# Shaping a nanobody against a phosphotyrosine phosphatase

The surface this nanobody covers is a patchwork of loops, helices and a short strand, where exposed hydrophobic side chains lie among many acidic ones. It belongs to a phosphotyrosine protein phosphatase from Sphingomonadales.

Target sequence: MKKVLFVCSQNRLRSPTAEQIFADHPGIEVSSAGTNADADNPLTPELVRWADMIFVMERTHREKLQRRFRGDLKSARIICLSIPDDYAFMDDGLVRLLRAKVGPHLPWKQPYQVVSGFSLATAPSPPHIRA

Starting nanobody: QVQLVESGGGSVQAGGSLRLSCAASGSISSISLYGWFRQAPGKEREGVAALIRSSGSGYYADSVKGRFTVSLDNAKNTVYLQMNSLKPEDTALYYCAAIESARGRPYGERRKTYWGQGTQVTVSA

Backbone model:
Amino acid sequence: MKKVLFVCSQNRLRSPTAEQIFADHPGIEVSSAGTNADADNPLTPELVRWADMIFVMERTHREKLQRRFRGDLKSARIICLSIPDDYAFMDDGLVRLLRAKVGPHLPWKQPYQVVSGFSLATAPSPPHIRA
Amino acid sequence: QVQLVESGGGSVQAGGSLRLSCAASGSISSISLYGWFRQAPGKEREGVAALIRSSGSGYYADSVKGRFTVSLDNAKNTVYLQMNSLKPEDTALYYCAAIESARGRPYGERRKTYWGQGTQVTVSA
Repeated sequence: MKKVLFVCSQNRLRSPTAEQIFADHPGIEVSSAGTNADADNPLTPELVRWADMIFVMERTHREKLQRRFRGDLKSARIICLSIPDDYAFMDDGLVRLLRAKVGPHLPWKQPYQVVSGFSLATAPSPPHIRA
Repeated sequence: QVQLVESGGGSVQAGGSLRLSCAASGSISSISLYGWFRQAPGKEREGVAALIRSSGSGYYADSVKGRFTVSLDNAKNTVYLQMNSLKPEDTALYYCAAIESARGRPYGERRKTYWGQGTQVTVSA
């Protein structure tokens, strides 16, 4: 289970959108946070240590993360998506950008389309199965 | 628990206006963000406007910027979406959503989102 953290300034629009759209991605756990002290969920050393991959929306977010949390990052990968603060929550344009820019970095981008309905011990339940 | 009840949908000719309302009740102190969403037939649900509860700041999708305005009446705990200069492309089922703060939740736990029932907006040419 890969632990993925999405980071923007305020944690109200961009990073919560990413959290929402990737929450159901197989093989990952997701969280989101903000670099600003007044963010909805501010970054903490504990959260940074939790993450295996960190997606930041802008270069300034990466710089703040590296400056303030250097000792907590350890081996985490930091990827800058270059997505400006121009979008509403779950804006269709933002969703398309996030899927395009984040998807290639996630661990399952090829194999799981082959295993649907055939997996053994870890077969996912289809979202529309009967209760 | 948070309950959301939308109202104000209907049919209007292109160029017209509608005002949607979303009355919030319950444990609303934990809500960090209100959102308006829409879903047209055959499309995925998309966010069209968002309001940050603490500041009252509104954010908009490009397709509605300049035409739609989101606001909050704190006394009534009611979020509004004023829709002006409506186009046939705005025809959709509109939903209000309330998103809880992630603060204090276990890492990796999905923040709760509460949804209204939806209200239909139909814009004829």

Every structure and outcome here is computed, and none is measured. Numbering runs sequentially along each chain, without an antibody scheme.

At the start, binder L33, F37 and I99 gather around target F89, while CDR2 lies against target R12, L13 and A88. CDR3 hydrogen-bonds to the loop carrying target D40 and reaches across to two helices. Each step alters the reference, the best design so far, and its substitutions carry forward only if the prediction improves.

## CDR2 and the loops it faces

Modelling A50Y against the target places it below the starting reference. The CDR2 alanine only grazes target L13, A88 and F89, and the tyrosine variant has no reliable pose. The ring may be too big for the space between them.

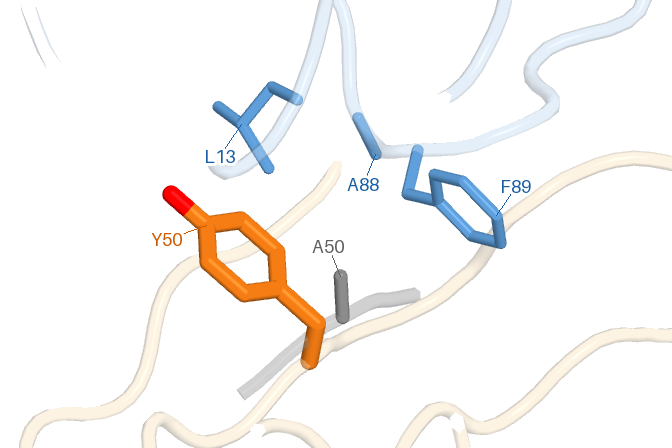
Binder A50Y beside target L13, A88 and F89, with the old side chain gray, the new one orange and target residues blue. Only one of the repeated predictions is pictured each time, with dashes for its possible hydrogen bonds; the description keeps to bonds found in a majority of the models.

If we introduce I52L, we see looser predicted binding. In CDR2, I52 rests against target R12, but with leucine the complex cannot be placed with confidence. The two side chains are the same size, so the position of the branch may matter.

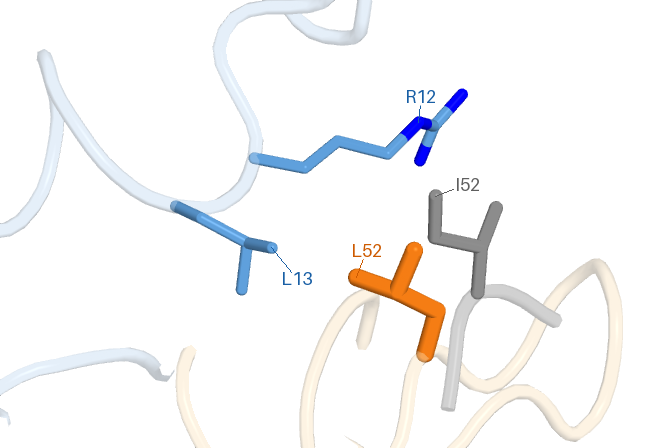
Binder I52L with target R12 and L13.

With I52T+G108I, expected binding goes down. Beforehand, I52 leans on target R12, and G108 in CDR3 skims target V30, S31 and W50. One substitution shrinks a hydrophobic side chain and the other adds bulk where there was none, but the resulting pose is uncertain and neither can be blamed alone.

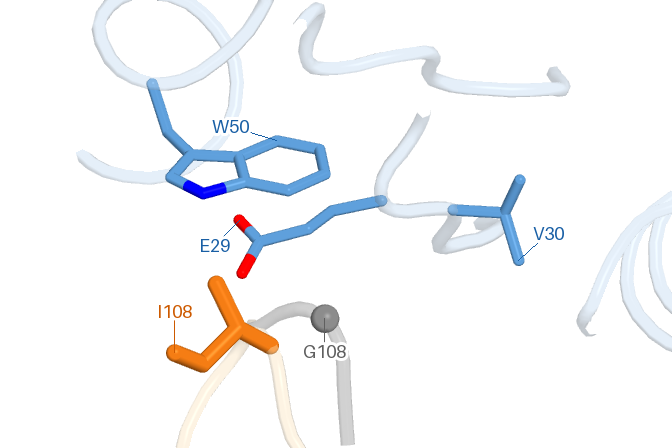
Binder G108I with target E29, V30 and W50.

The Y59R variant is predicted to bind better, and it becomes the reference. At this CDR2 position, arginine keeps the tyrosine's packing against target L13 and A88 and adds a salt bridge to target D85. Its hydrocarbon stem apparently does the ring's job while its charged tip reaches the acid.

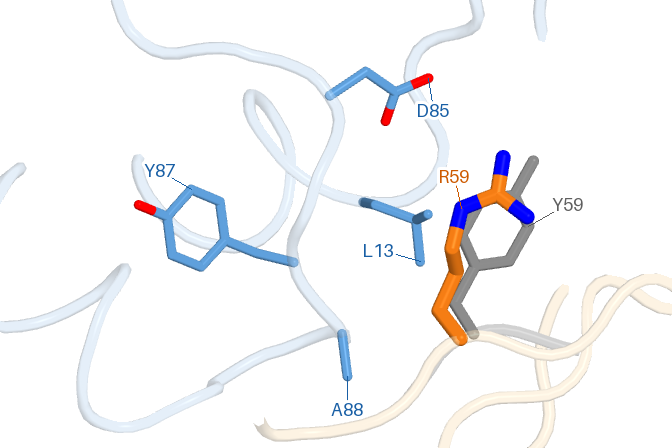
Binder Y59R with target L13, D85, Y87 and A88.

## Around target D40 and R12

Assessed with S101N, the binder underperforms the reference in the prediction. The CDR3 serine hydrogen-bonds to target D40, which asparagine hardly contacts, suggesting that the longer side chain has the wrong geometry. Binder S32 gains a bond to that aspartate and binder L33 meets target L13, but these do not compensate.

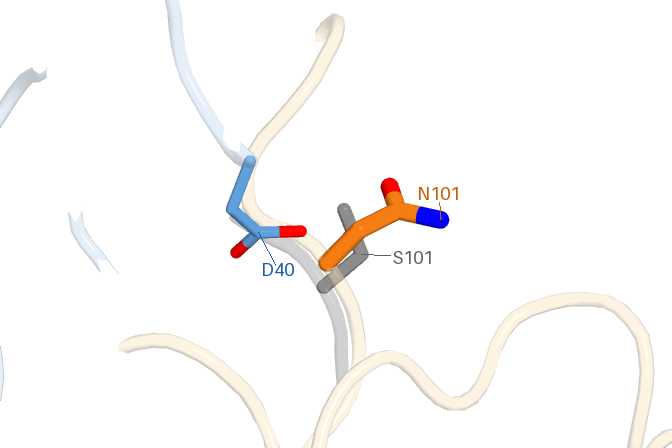
Binder S101N with target D40.

Modelling S54W places it far below the reference. This CDR2 serine makes only glancing contact with target R12. Tryptophan could crowd the edge of the interface, but with no dependable pose the contacts leave the size of the drop unexplained.

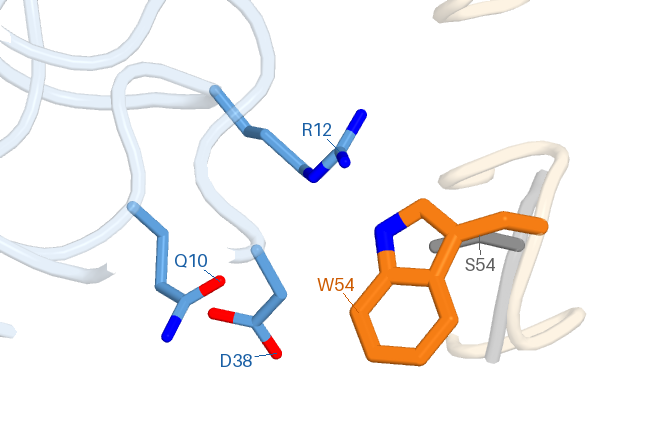
Binder S54W with target Q10, R12 and D38.

If we introduce S101V, predicted binding is much looser. Valine has no hydroxyl to offer target D40, and no convincing complex emerges. Together with the asparagine result, this suggests that position 101 needs a side chain both small and able to hydrogen-bond.

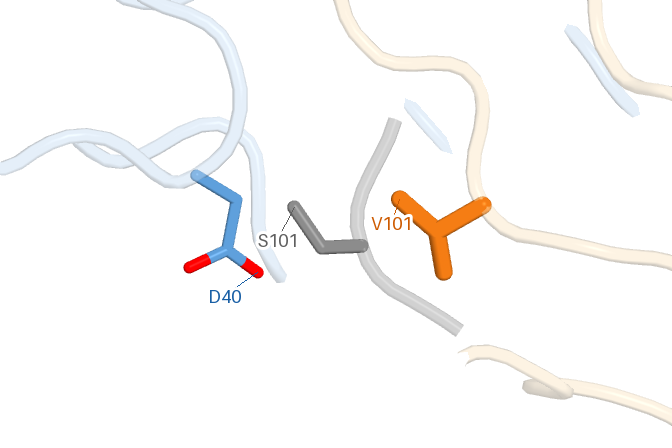
Binder S101V with target D40.

## The hydrophobic patches at target F89 and W50

With A50T, computed binding goes up, giving a new reference. Where alanine hardly reaches the target, threonine settles against target L13 and F89 and hydrogen-bonds to the F89 backbone. Binder L33 also picks up contact with target R12. A methyl and a hydroxyl seem to suit a small space with both oily and polar walls.

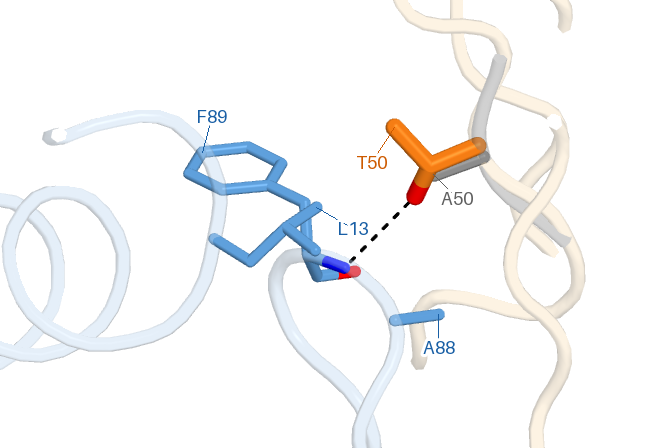
Binder A50T with target L13, A88 and F89.

The Y107F variant is expected to bind better, and it is kept. Both CDR3 rings lie against target E46, L47 and W50, so the contacts do not explain the gain. The starting design's hydrogen bond from this tyrosine to target E46 is already absent in the reference, and shedding an unpaired hydroxyl may make the ring easier to bury.

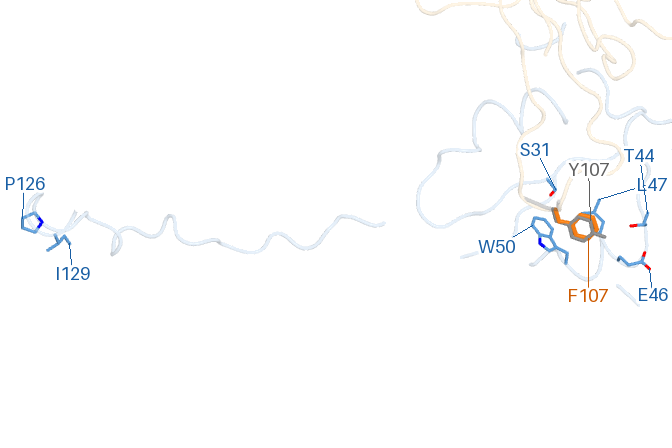
Binder Y107F with nearby target residues, including E46, L47 and W50.

## Where the three CDRs meet the target

Assessed with S32G, the modelled binder falls short of the reference. This CDR1 serine only brushes target R12 and D40, and glycine holds no lasting contact. Binder R103 loses its hydrogen bond to the target D40 backbone, and binder G108 its backbone bond to target S31. A more flexible CDR1 may unsettle CDR3.

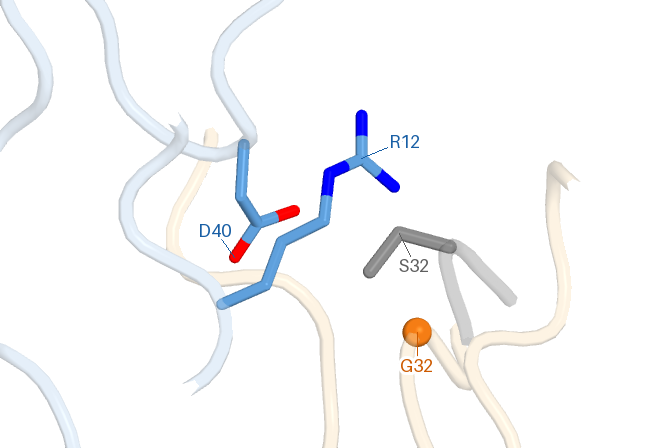
Binder S32G with target R12 and D40.

Modelling T50V puts it far below the reference. Valine has nearly threonine's shape and sits against target L13, A88 and F89, but it cannot hydrogen-bond to the F89 backbone. Binder R59 gains a bond to the target Y87 backbone, while binder R110 leaves target A23 and binder R111 loses its backbone bond to target E19. Covering a polar backbone group without giving it a partner is probably costly.

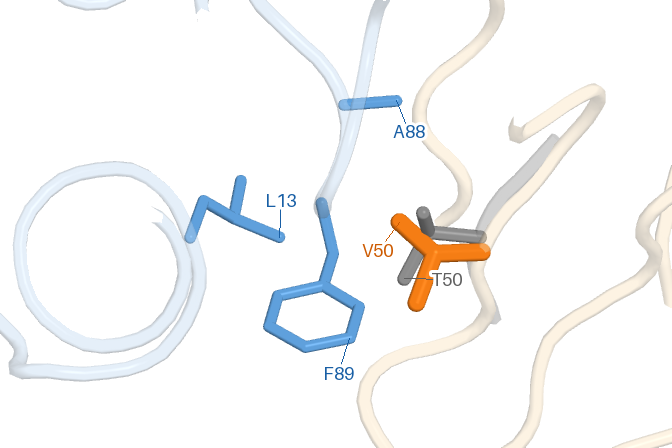
Binder T50V with target L13, A88 and F89.

If we introduce R111L, we can expect much looser binding. This CDR3 arginine forms salt bridges with target E19 and D40 and hydrogen bonds with target N11 and S32, whereas leucine offers only packing against target P16, E19 and F89. Binder S101, A102 and G108 also lose or exchange hydrogen bonds, and new CDR1 contacts do not make up for it. The arginine appears to anchor the whole loop.

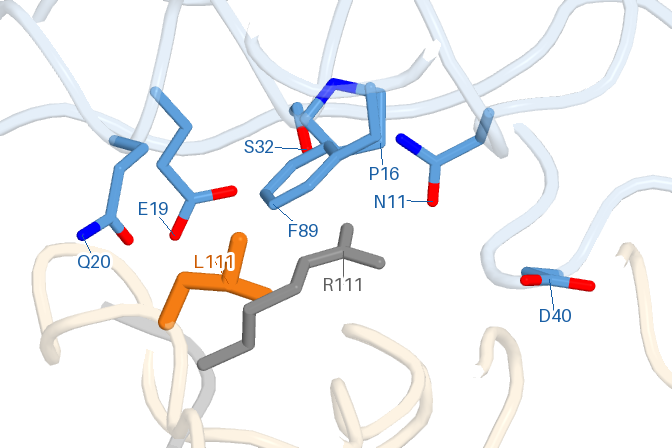
Binder R111L with target N11, P16, E19, Q20, S32, D40 and F89.

With the reversion T50A, predicted binding goes down. Alanine gives up the bond to the target F89 backbone and only skims target L13, A88 and F89. Binder L33 loses contact with target R12, and binder R111 its backbone bond to target E19. The drop is milder than with valine, perhaps because alanine leaves room for water to reach the backbone.

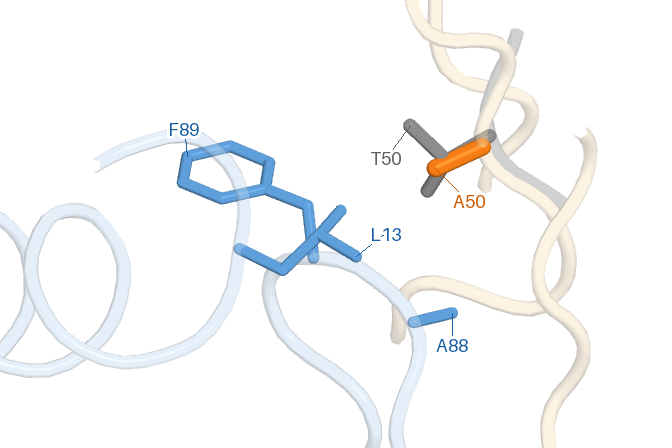
Binder T50A with target L13, A88 and F89.

The I99M variant is predicted to bind worse. In CDR3, methionine keeps isoleucine's contact with target F89 and also reaches target P16. However, binder L33 again parts from target R12, and binder R111 loses its backbone bond to target E19. The longer, more flexible side chain may gain its contact at the expense of its neighbours.

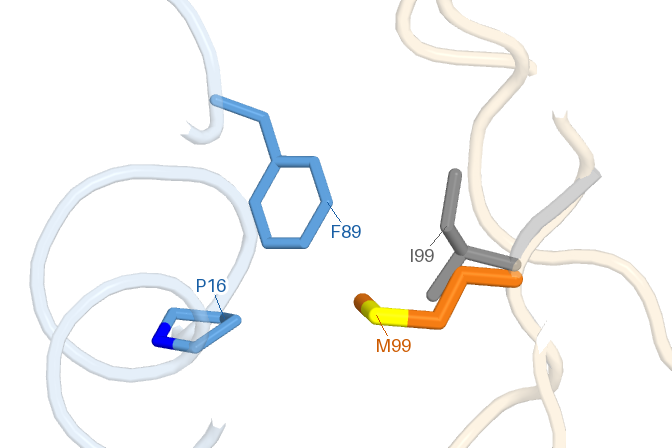
Binder I99M with target P16 and F89.

Assessed with L33I+A102G, the binder outperforms the reference in the prediction and replaces it. In CDR1, isoleucine touches target R12 and F89 just as leucine does. In CDR3, glycine keeps the backbone bond to target D40 but gives up alanine's contact with target N41. Binder S32 gains a hydrogen bond to target D40. The loops may sit more comfortably, though neither substitution can be credited alone.

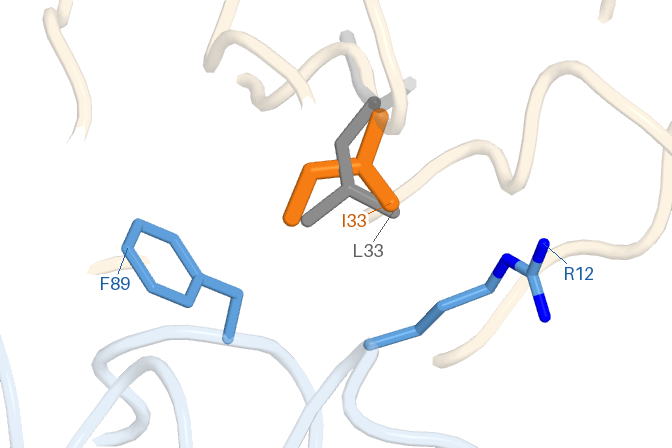
Binder L33I with target R12 and F89.

Modelling T50A on this new reference places it far lower. Threonine's packing and its bond to the target F89 backbone again give way to faint contact, and this time binder I33 loses its hold on target F89 too. The larger penalty suggests that the isoleucine depends on T50 to stay seated.

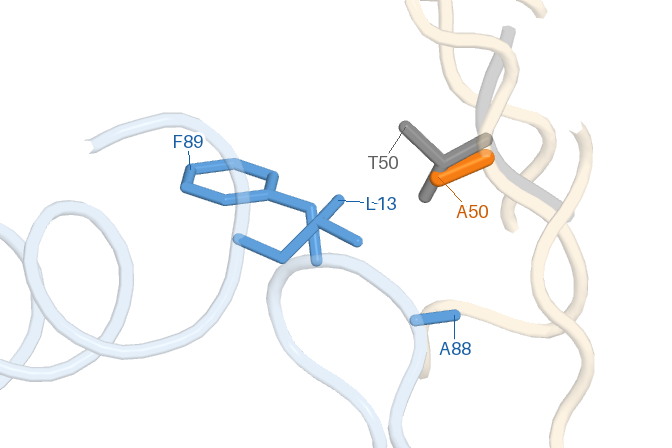
Binder T50A with target L13, A88 and F89.

## The whole interface

The best design carries L33I+A50T+Y59R+A102G+Y107F. It is predicted to bind far better than the start, and its interface is modelled with confidence.

Final nanobody: QVQLVESGGGSVQAGGSLRLSCAASGSISSISIYGWFRQAPGKEREGVATLIRSSGSGRYADSVKGRFTVSLDNAKNTVYLQMNSLKPEDTALYYCAAIESGRGRPFGERRKTYWGQGTQVTVSA

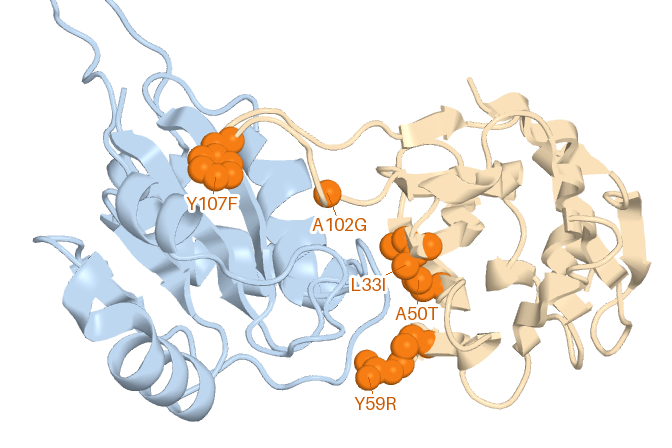
The final complex, with the target pale blue, the binder pale orange and side chains that differ from the start as orange spheres.

The predictions favor a binder that surrounds target F89 with hydrophobic side chains, here I33, F37 and I99, and adds a threonine at 50 that both packs and bonds to the target backbone. They favor arginines facing the acids, with binder R111 between target E19 and D40 and binder R59 at target D85. Near target D40, they prefer serines at binder positions 32 and 101. Isoleucine suits binder position 52, and phenylalanine at 107 suits the helix carrying target W50.

They argue against large aromatics at binder positions 50 and 54, nonpolar replacements at 50, 101 and 111, and glycine at 32. Even mild swaps of the isoleucines at 52 and 99 lower predicted binding, so this surface seems to ask for the shape of a side chain as well as its chemistry.